Side-chain replacements in a minibinder against a bacterial acylphosphatase

Target, bacterial acylphosphatase: MKKHFKIKITGRVQGVWYRGSMQKKARQLGLSGFVRNETDGSVYAEAEGEEGKIKELVEWCRHGPELAKVEKVEVQEGAICEYMSFDILR

Starting binder: MSLAEQIVMMLMELYRKIMHHIRRHEEHHHHHHHHHHDEDIRILKIIAKILKKILRRLIRELEAREEAAA

Here is the predicted structure of the unmutated complex.
Amino acid sequence: MKKHFKIKITGRVQGVWYRGSMQKKARQLGLSGFVRNETDGSVYAEAEGEEGKIKELVEWCRHGPELAKVEKVEVQEGAICEYMSFDILR
Amino acid sequence: MSLAEQIVMMLMELYRKIMHHIRRHEEHHHHHHHHHHDEDIRILKIIAKILKKILRRLIRELEAREEAAA
């Protein structure tokens, strides 16, 4: 069953290759969506695919790449958008 | 994935492994006092600091390039 989740990652998460690392992880899990930096210093993402795989991605998000210091991960279910790939947005 | 992005991913993995090794040694060092390996860990810490500086610069350049392309 395809699901859609919105993910907000707060902490020292910009300038640490978070977006690139998340894209690689999401693609490895077969997920589509996107990730971008927010002006408030957070990272925002949307992930679509199998719910179990989305949960795996969210668990990865709690740690992120080695240079990151993640303080909070907020997750909310949303409507399917039918993303075709997992992309880094601006 | 560009060559530069592949290099960043490889260097990030190397950095992660080095930091993991340093953290494990510091935990065991406090319990066992293994003085013979202190110089090796000091060298690894220096390498990790250099690698972190290289990574920060590469990430800054790649992310700036992506924003300019948008």

All structures and binding outcomes below were computed, and none was measured.

Candidate 1. Carrying I59L+E66K, the binder was predicted to attach far less firmly than the starting design. In helix 2, I59 had packed against target G15, V16 and W17, while binder E66 formed a salt bridge and a backbone hydrogen bond with target R90. The variant could not be placed reliably. A lysine facing that arginine may have been repelled, although neither replacement was tested alone.

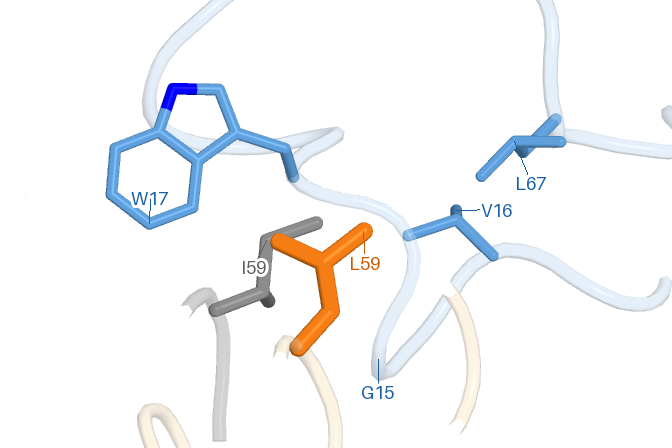
I59L beside target G15, V16, W17 and L67, with the old side chain gray, the new one orange and target residues blue. Dashes in these pictures mark polar contacts in a single prediction; some don't hold up in repeat predictions, and the text doesn't count them.

Candidate 2. Versus the starting design, V8A+E63H was computed to be much the weaker binder. V8 in helix 1 and E63 in helix 2 had both touched target W17, and E63 had paired with target R19. No dependable pose emerged, perhaps because alanine offered less packing surface and histidine lacked the negative charge.

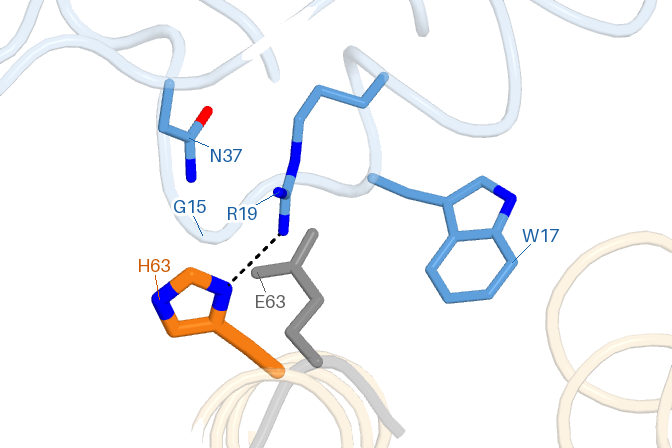
E63H with target G15, W17, R19 and N37.

Candidate 3. With R16E+L58I installed, the binder was predicted to be about equivalent. Position 16 in helix 1 lay against target E66 with either charge, suggesting that charge mattered little there. Position 58 in helix 2 made no lasting target contact before or after. The starting design was retained.

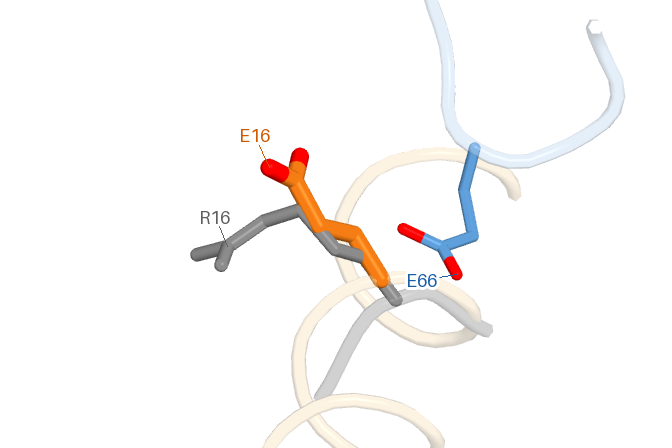
R16E next to target E66.

Candidate 4. M9D+R16T was classified by prediction as affinity-enhancing and became the best design so far. In helix 1, M9 had packed against target W17 and K24, whereas D9 hydrogen-bonded to W17, whose indole NH is a natural partner for a carboxylate. T16 only grazed target E66, and binder M19 now packed there. The new hydrogen bond may have helped, but the replacements were not separated.

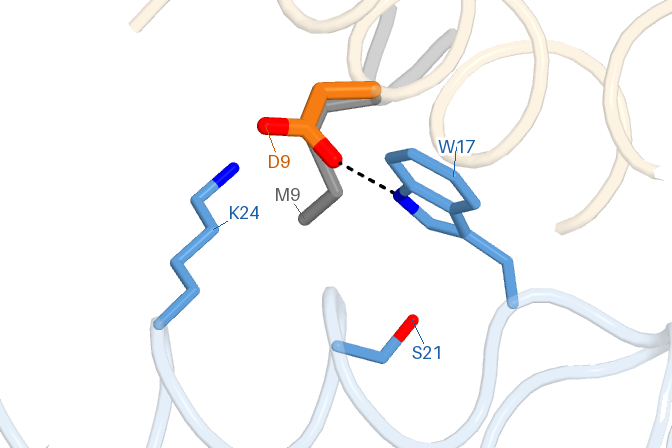
M9D with target W17, S21 and K24.

Candidate 5. The L55W+E63Q variant was expected to bind far worse than candidate 4, and its pose was unresolved. In helix 2, L55 had brushed target L67, while E63 had hydrogen-bonded to the target G15 backbone and paired with target R19. Glutamine cannot form that salt bridge, and tryptophan may have been too bulky.

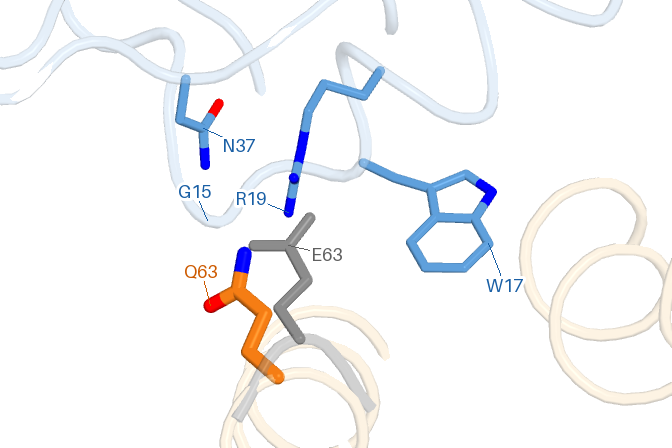
E63Q, laid onto the earlier design's pose, with target G15, W17, R19 and N37.

Candidate 6. Carrying E5Y+R23S, both in helix 1, the binder was predicted to attach about as firmly as candidate 4. Y5 preserved the packing of E5 on target W17, reached target I88 and hydrogen-bonded to target Q23. S23 gave up the arginine's salt bridge to target E66. Gain and loss may have cancelled, and neither replacement was kept.

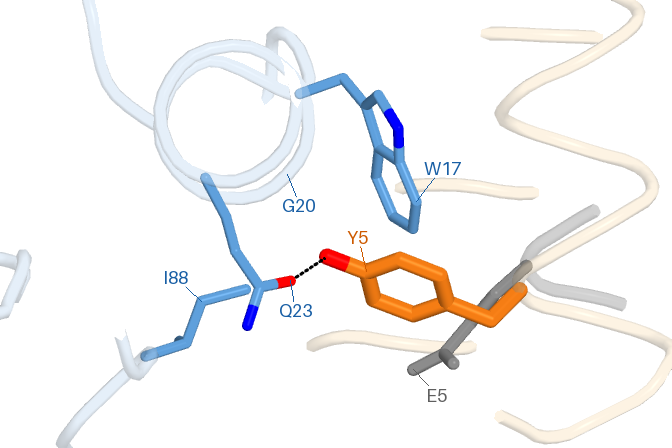
E5Y among target W17, G20, Q23 and I88.

Candidate 7. Versus the best design so far, E5L+D9I was computed to be a far weaker binder. In helix 1, L5 lost the contact that E5 had made with target W17, and I9 skimmed that ring without the aspartate's hydrogen bond. Added hydrophobicity was apparently no substitute for these specific contacts.

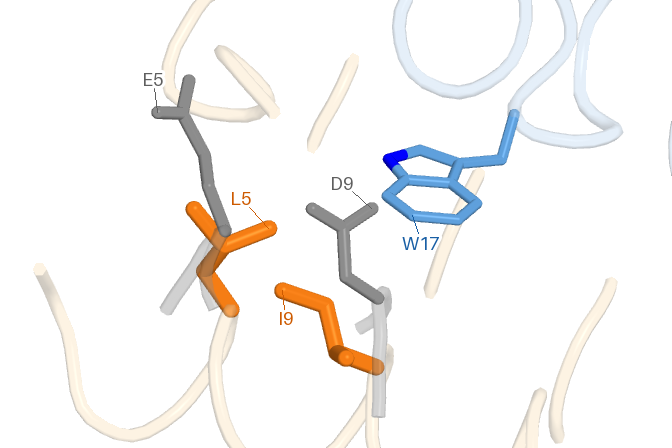
D9I and E5L near target W17.

Candidate 8. With L55F+R56Q installed in helix 2, the binder was predicted to be greatly inferior, with no trustworthy placement. Glutamine removed the positive charge that R56 had held near target R12, which should have relieved repulsion. Any benefit may have been outweighed by an aromatic ring at position 55, where leucine had lightly met target L67.

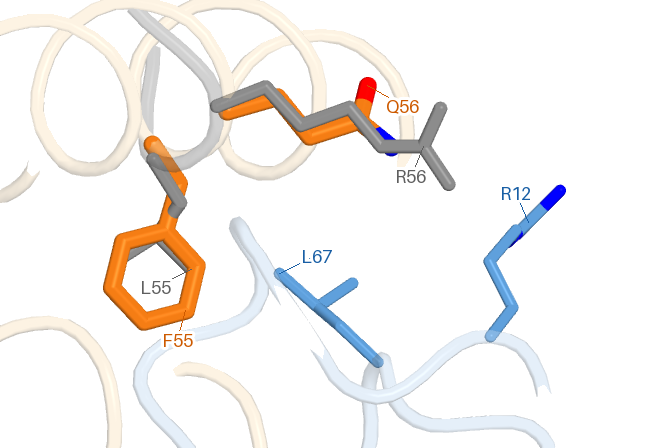
R56Q and L55F with target R12 and L67.

Candidate 9. V8F+M12V, in helix 1, was classified by prediction as strongly affinity-reducing. F8 still lay on target W17, but V12 lost the methionine's packing against target P65 and L67 and only grazed target E66. Binder D9 traded its hydrogen bond to target W17 for a salt bridge to target K24. Valine was plausibly too short, and phenylalanine may have disturbed the fit.

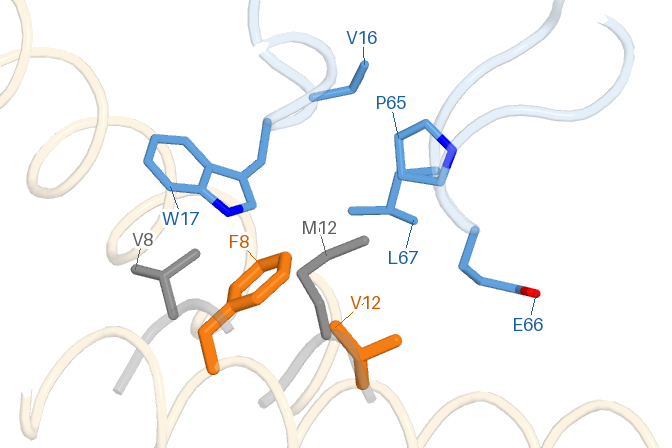
M12V and V8F with target V16, W17, P65, E66 and L67.

Candidate 10. The Y15L+E67D variant was expected to bind better and replaced candidate 4 as the best design so far. L15 in helix 1 packed on target E66 and L67, as the tyrosine had. In helix 2, D67 lost the glutamate's salt bridge to target R19, merely brushing that residue and target R90. Elsewhere, binder R56 packed on target L67 and binder E66 regained a backbone hydrogen bond to target R90, so the smaller side chains may have allowed closer seating.

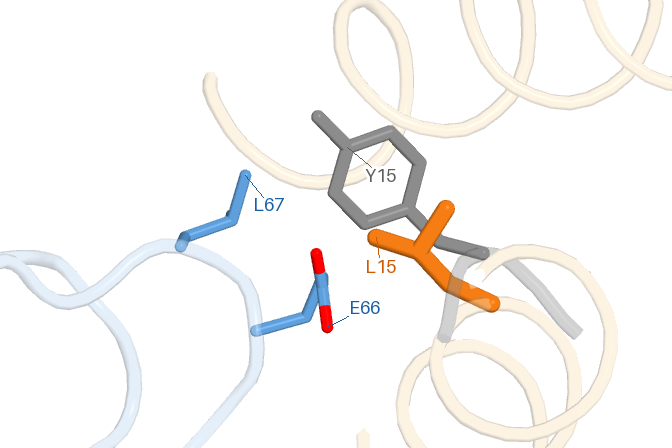
Y15L against target E66 and L67.

Candidate 11. Carrying M19N+L55Y, the binder was predicted to attach far less firmly than candidate 10, and no reliable complex was obtained. Asparagine shortened a helix 1 side chain that had packed on target E66. Tyrosine again put an aromatic ring at position 55, near target L67, consistent with crowding there.

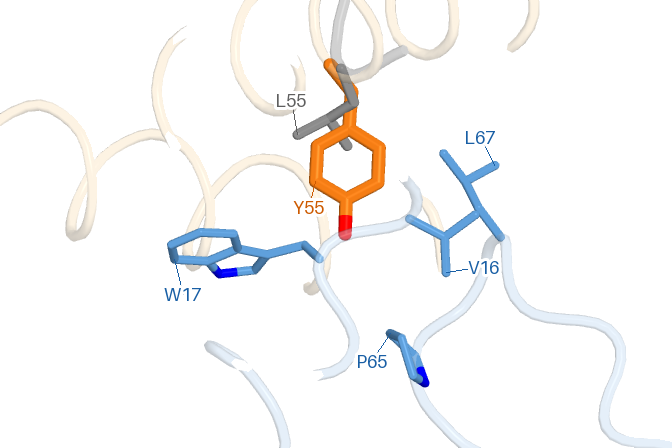
L55Y with target V16, W17, P65 and L67.

Candidate 12. Versus the best design so far, L15M+E63F was computed to be much the weaker binder. M15 kept the leucine's contacts with target E66 and L67. F63 packed on target G15 but lost the glutamate's hydrogen bond to that backbone, its contact with target W17 and its salt bridge to target R19, making it the likelier cause.

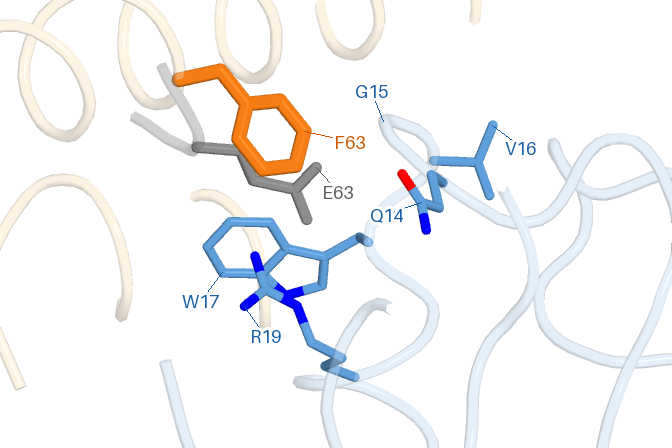
E63F with target Q14, G15, V16, W17 and R19.

Candidate 13. With E13Y+L55I installed, the binder was predicted to be inferior. In helix 1, Y13 forfeited the salt bridge from E13 to target K24 and found no stable partner. I55 packed more fully on target L67 than leucine had, but binder E63 lost its hold on target G15 and W17. These losses may have outweighed the added packing.

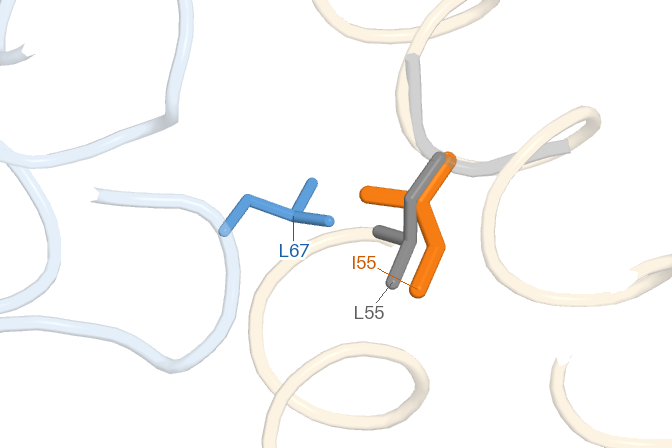
L55I beside target L67.

Candidate 14. E13A+E63W was classified by prediction as affinity-reducing. A13 scarcely reached target K24, and W63 only packed on target G15. Removing the salt bridges to target K24 and R19 was a plausible cause, although the contacts did not explain why the decline was milder than in candidate 12.

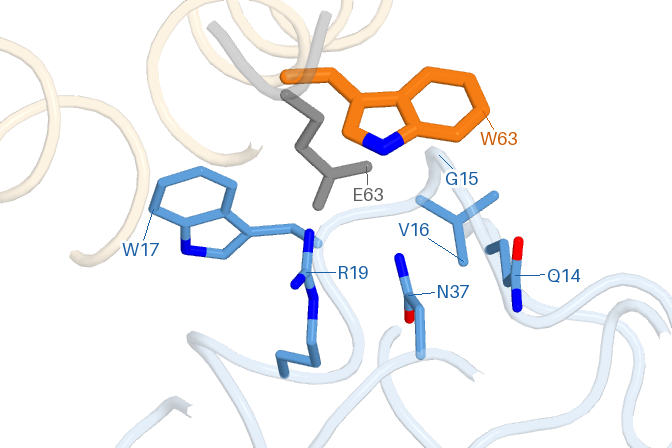
E63W with target Q14, G15, V16, W17, R19 and N37.

Candidate 15. The M19K+E66Y variant was expected to bind about as well as candidate 10 and was not carried forward. K19 kept the methionine's packing on target E66 and added a salt bridge. In helix 2, Y66 packed on target W17, R19 and I88, while the backbone hydrogen bond to target R90 passed from binder position 66 to A69. Position 66 thus appeared not to require an acid.

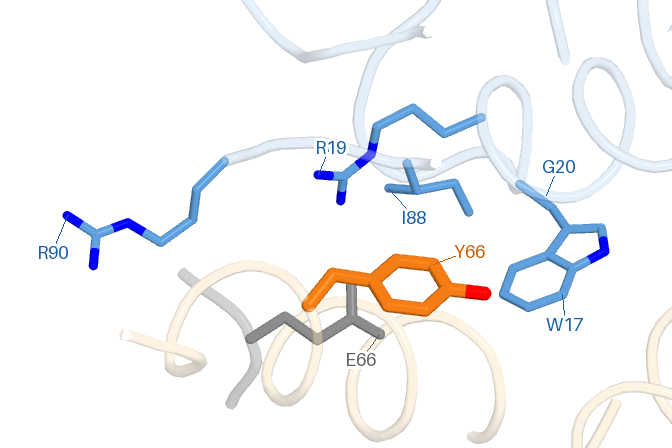
E66Y among target W17, R19, G20, I88 and R90.

Candidate 16. Carrying I59L+A70E, the binder was predicted to attach with about equal firmness, and candidate 10 was retained. L59 kept the packing on target V16 and W17 but not G15. At the binder's C-terminus, E70 lost the alanine's contact with target R90 and formed no salt bridge. The tolerance of I59L here suggested that E66K had been the main liability in candidate 1.

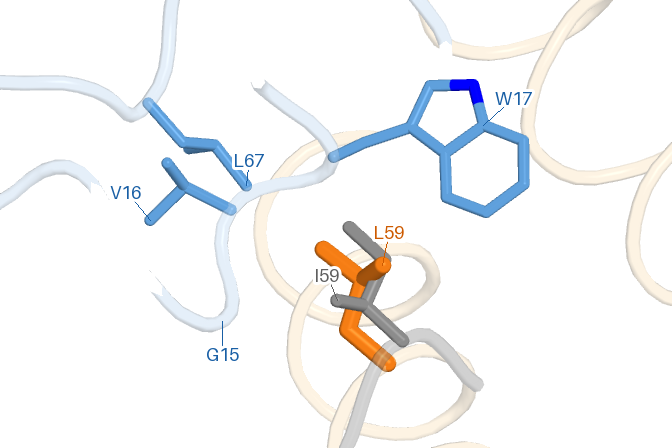
I59L with target G15, V16, W17 and L67.

Candidate 17. Versus the best design so far, T16I+A69I was computed to be the weaker binder. I16, like threonine, only grazed target E66. I69 brushed target R90 from the end of helix 2, where alanine had made no consistent contact. Binder E66 lost its backbone hydrogen bond to target R90, but candidate 4 had improved despite the same loss, so the contacts gave no clear explanation.

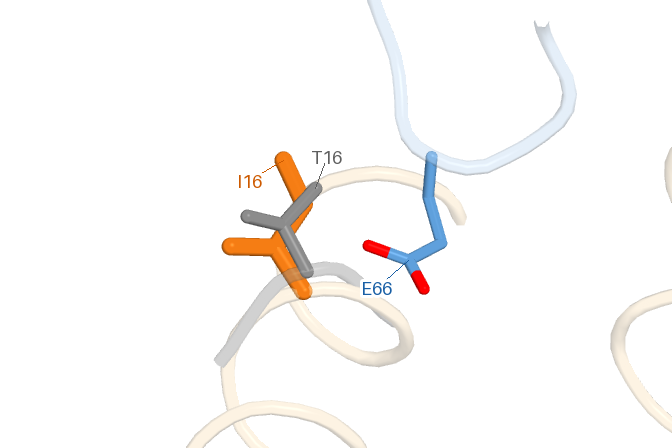
T16I near target E66.

Candidate 18. With L62V+E66Q installed in helix 2, the binder was predicted to be superior to candidate 10, and both replacements were kept. V62 packed on target W17, as leucine had. Q66 lacked the glutamate's backbone hydrogen bond to target R90 and only lightly touched that residue and target W17. These contacts did not account for the gain.

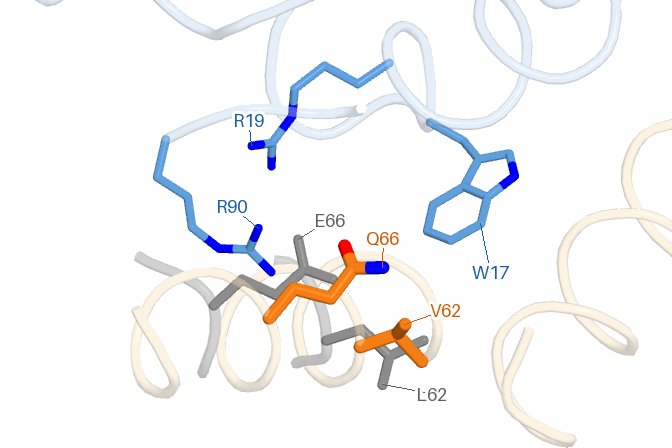
E66Q and L62V with target W17, R19 and R90.

Candidate 18 was the best design overall, combining M9D+Y15L+R16T+L62V+E66Q+E67D. It was predicted to bind far better than the starting design, with a confidently modelled interface.

Final binder: MSLAEQIVDMLMELLTKIMHHIRRHEEHHHHHHHHHHDEDIRILKIIAKILKKILRRLIREVEARQDAAA

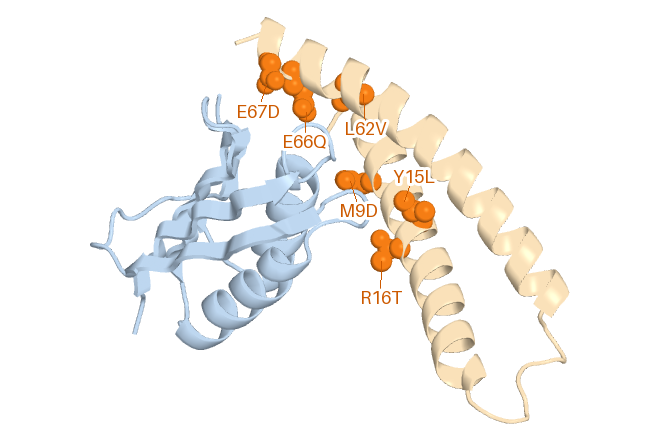
The final complex, with the target pale blue, the binder pale orange and side chains that differ from the start as orange spheres.

The predictions favored a binder that surrounded target W17 with both helices. Binder E5, V8, M12, V62 and E63 packed against it, D9 supplied a hydrogen-bond acceptor, and the aliphatic I59 covered target G15 through W17. The target loop from P65 to L67 was met by the hydrophobic M12, L15 and M19 and by binder K52 and R56. Around these patches, the favored design matched charges: binder E13 with target K24, binder R23 with target E66, and binder D67 with target R19, a salt bridge present in the final model.

The predictions also favored keeping glutamate at binder position 63, since every variant lacking it fared worse, whereas position 66 accepted glutamine or tyrosine. They argued against aromatic residues at 55, lysine at 66, a short side chain at 12, and removal of the acids at 9 and 13. Because every candidate carried paired replacements, these preferences remained inferences.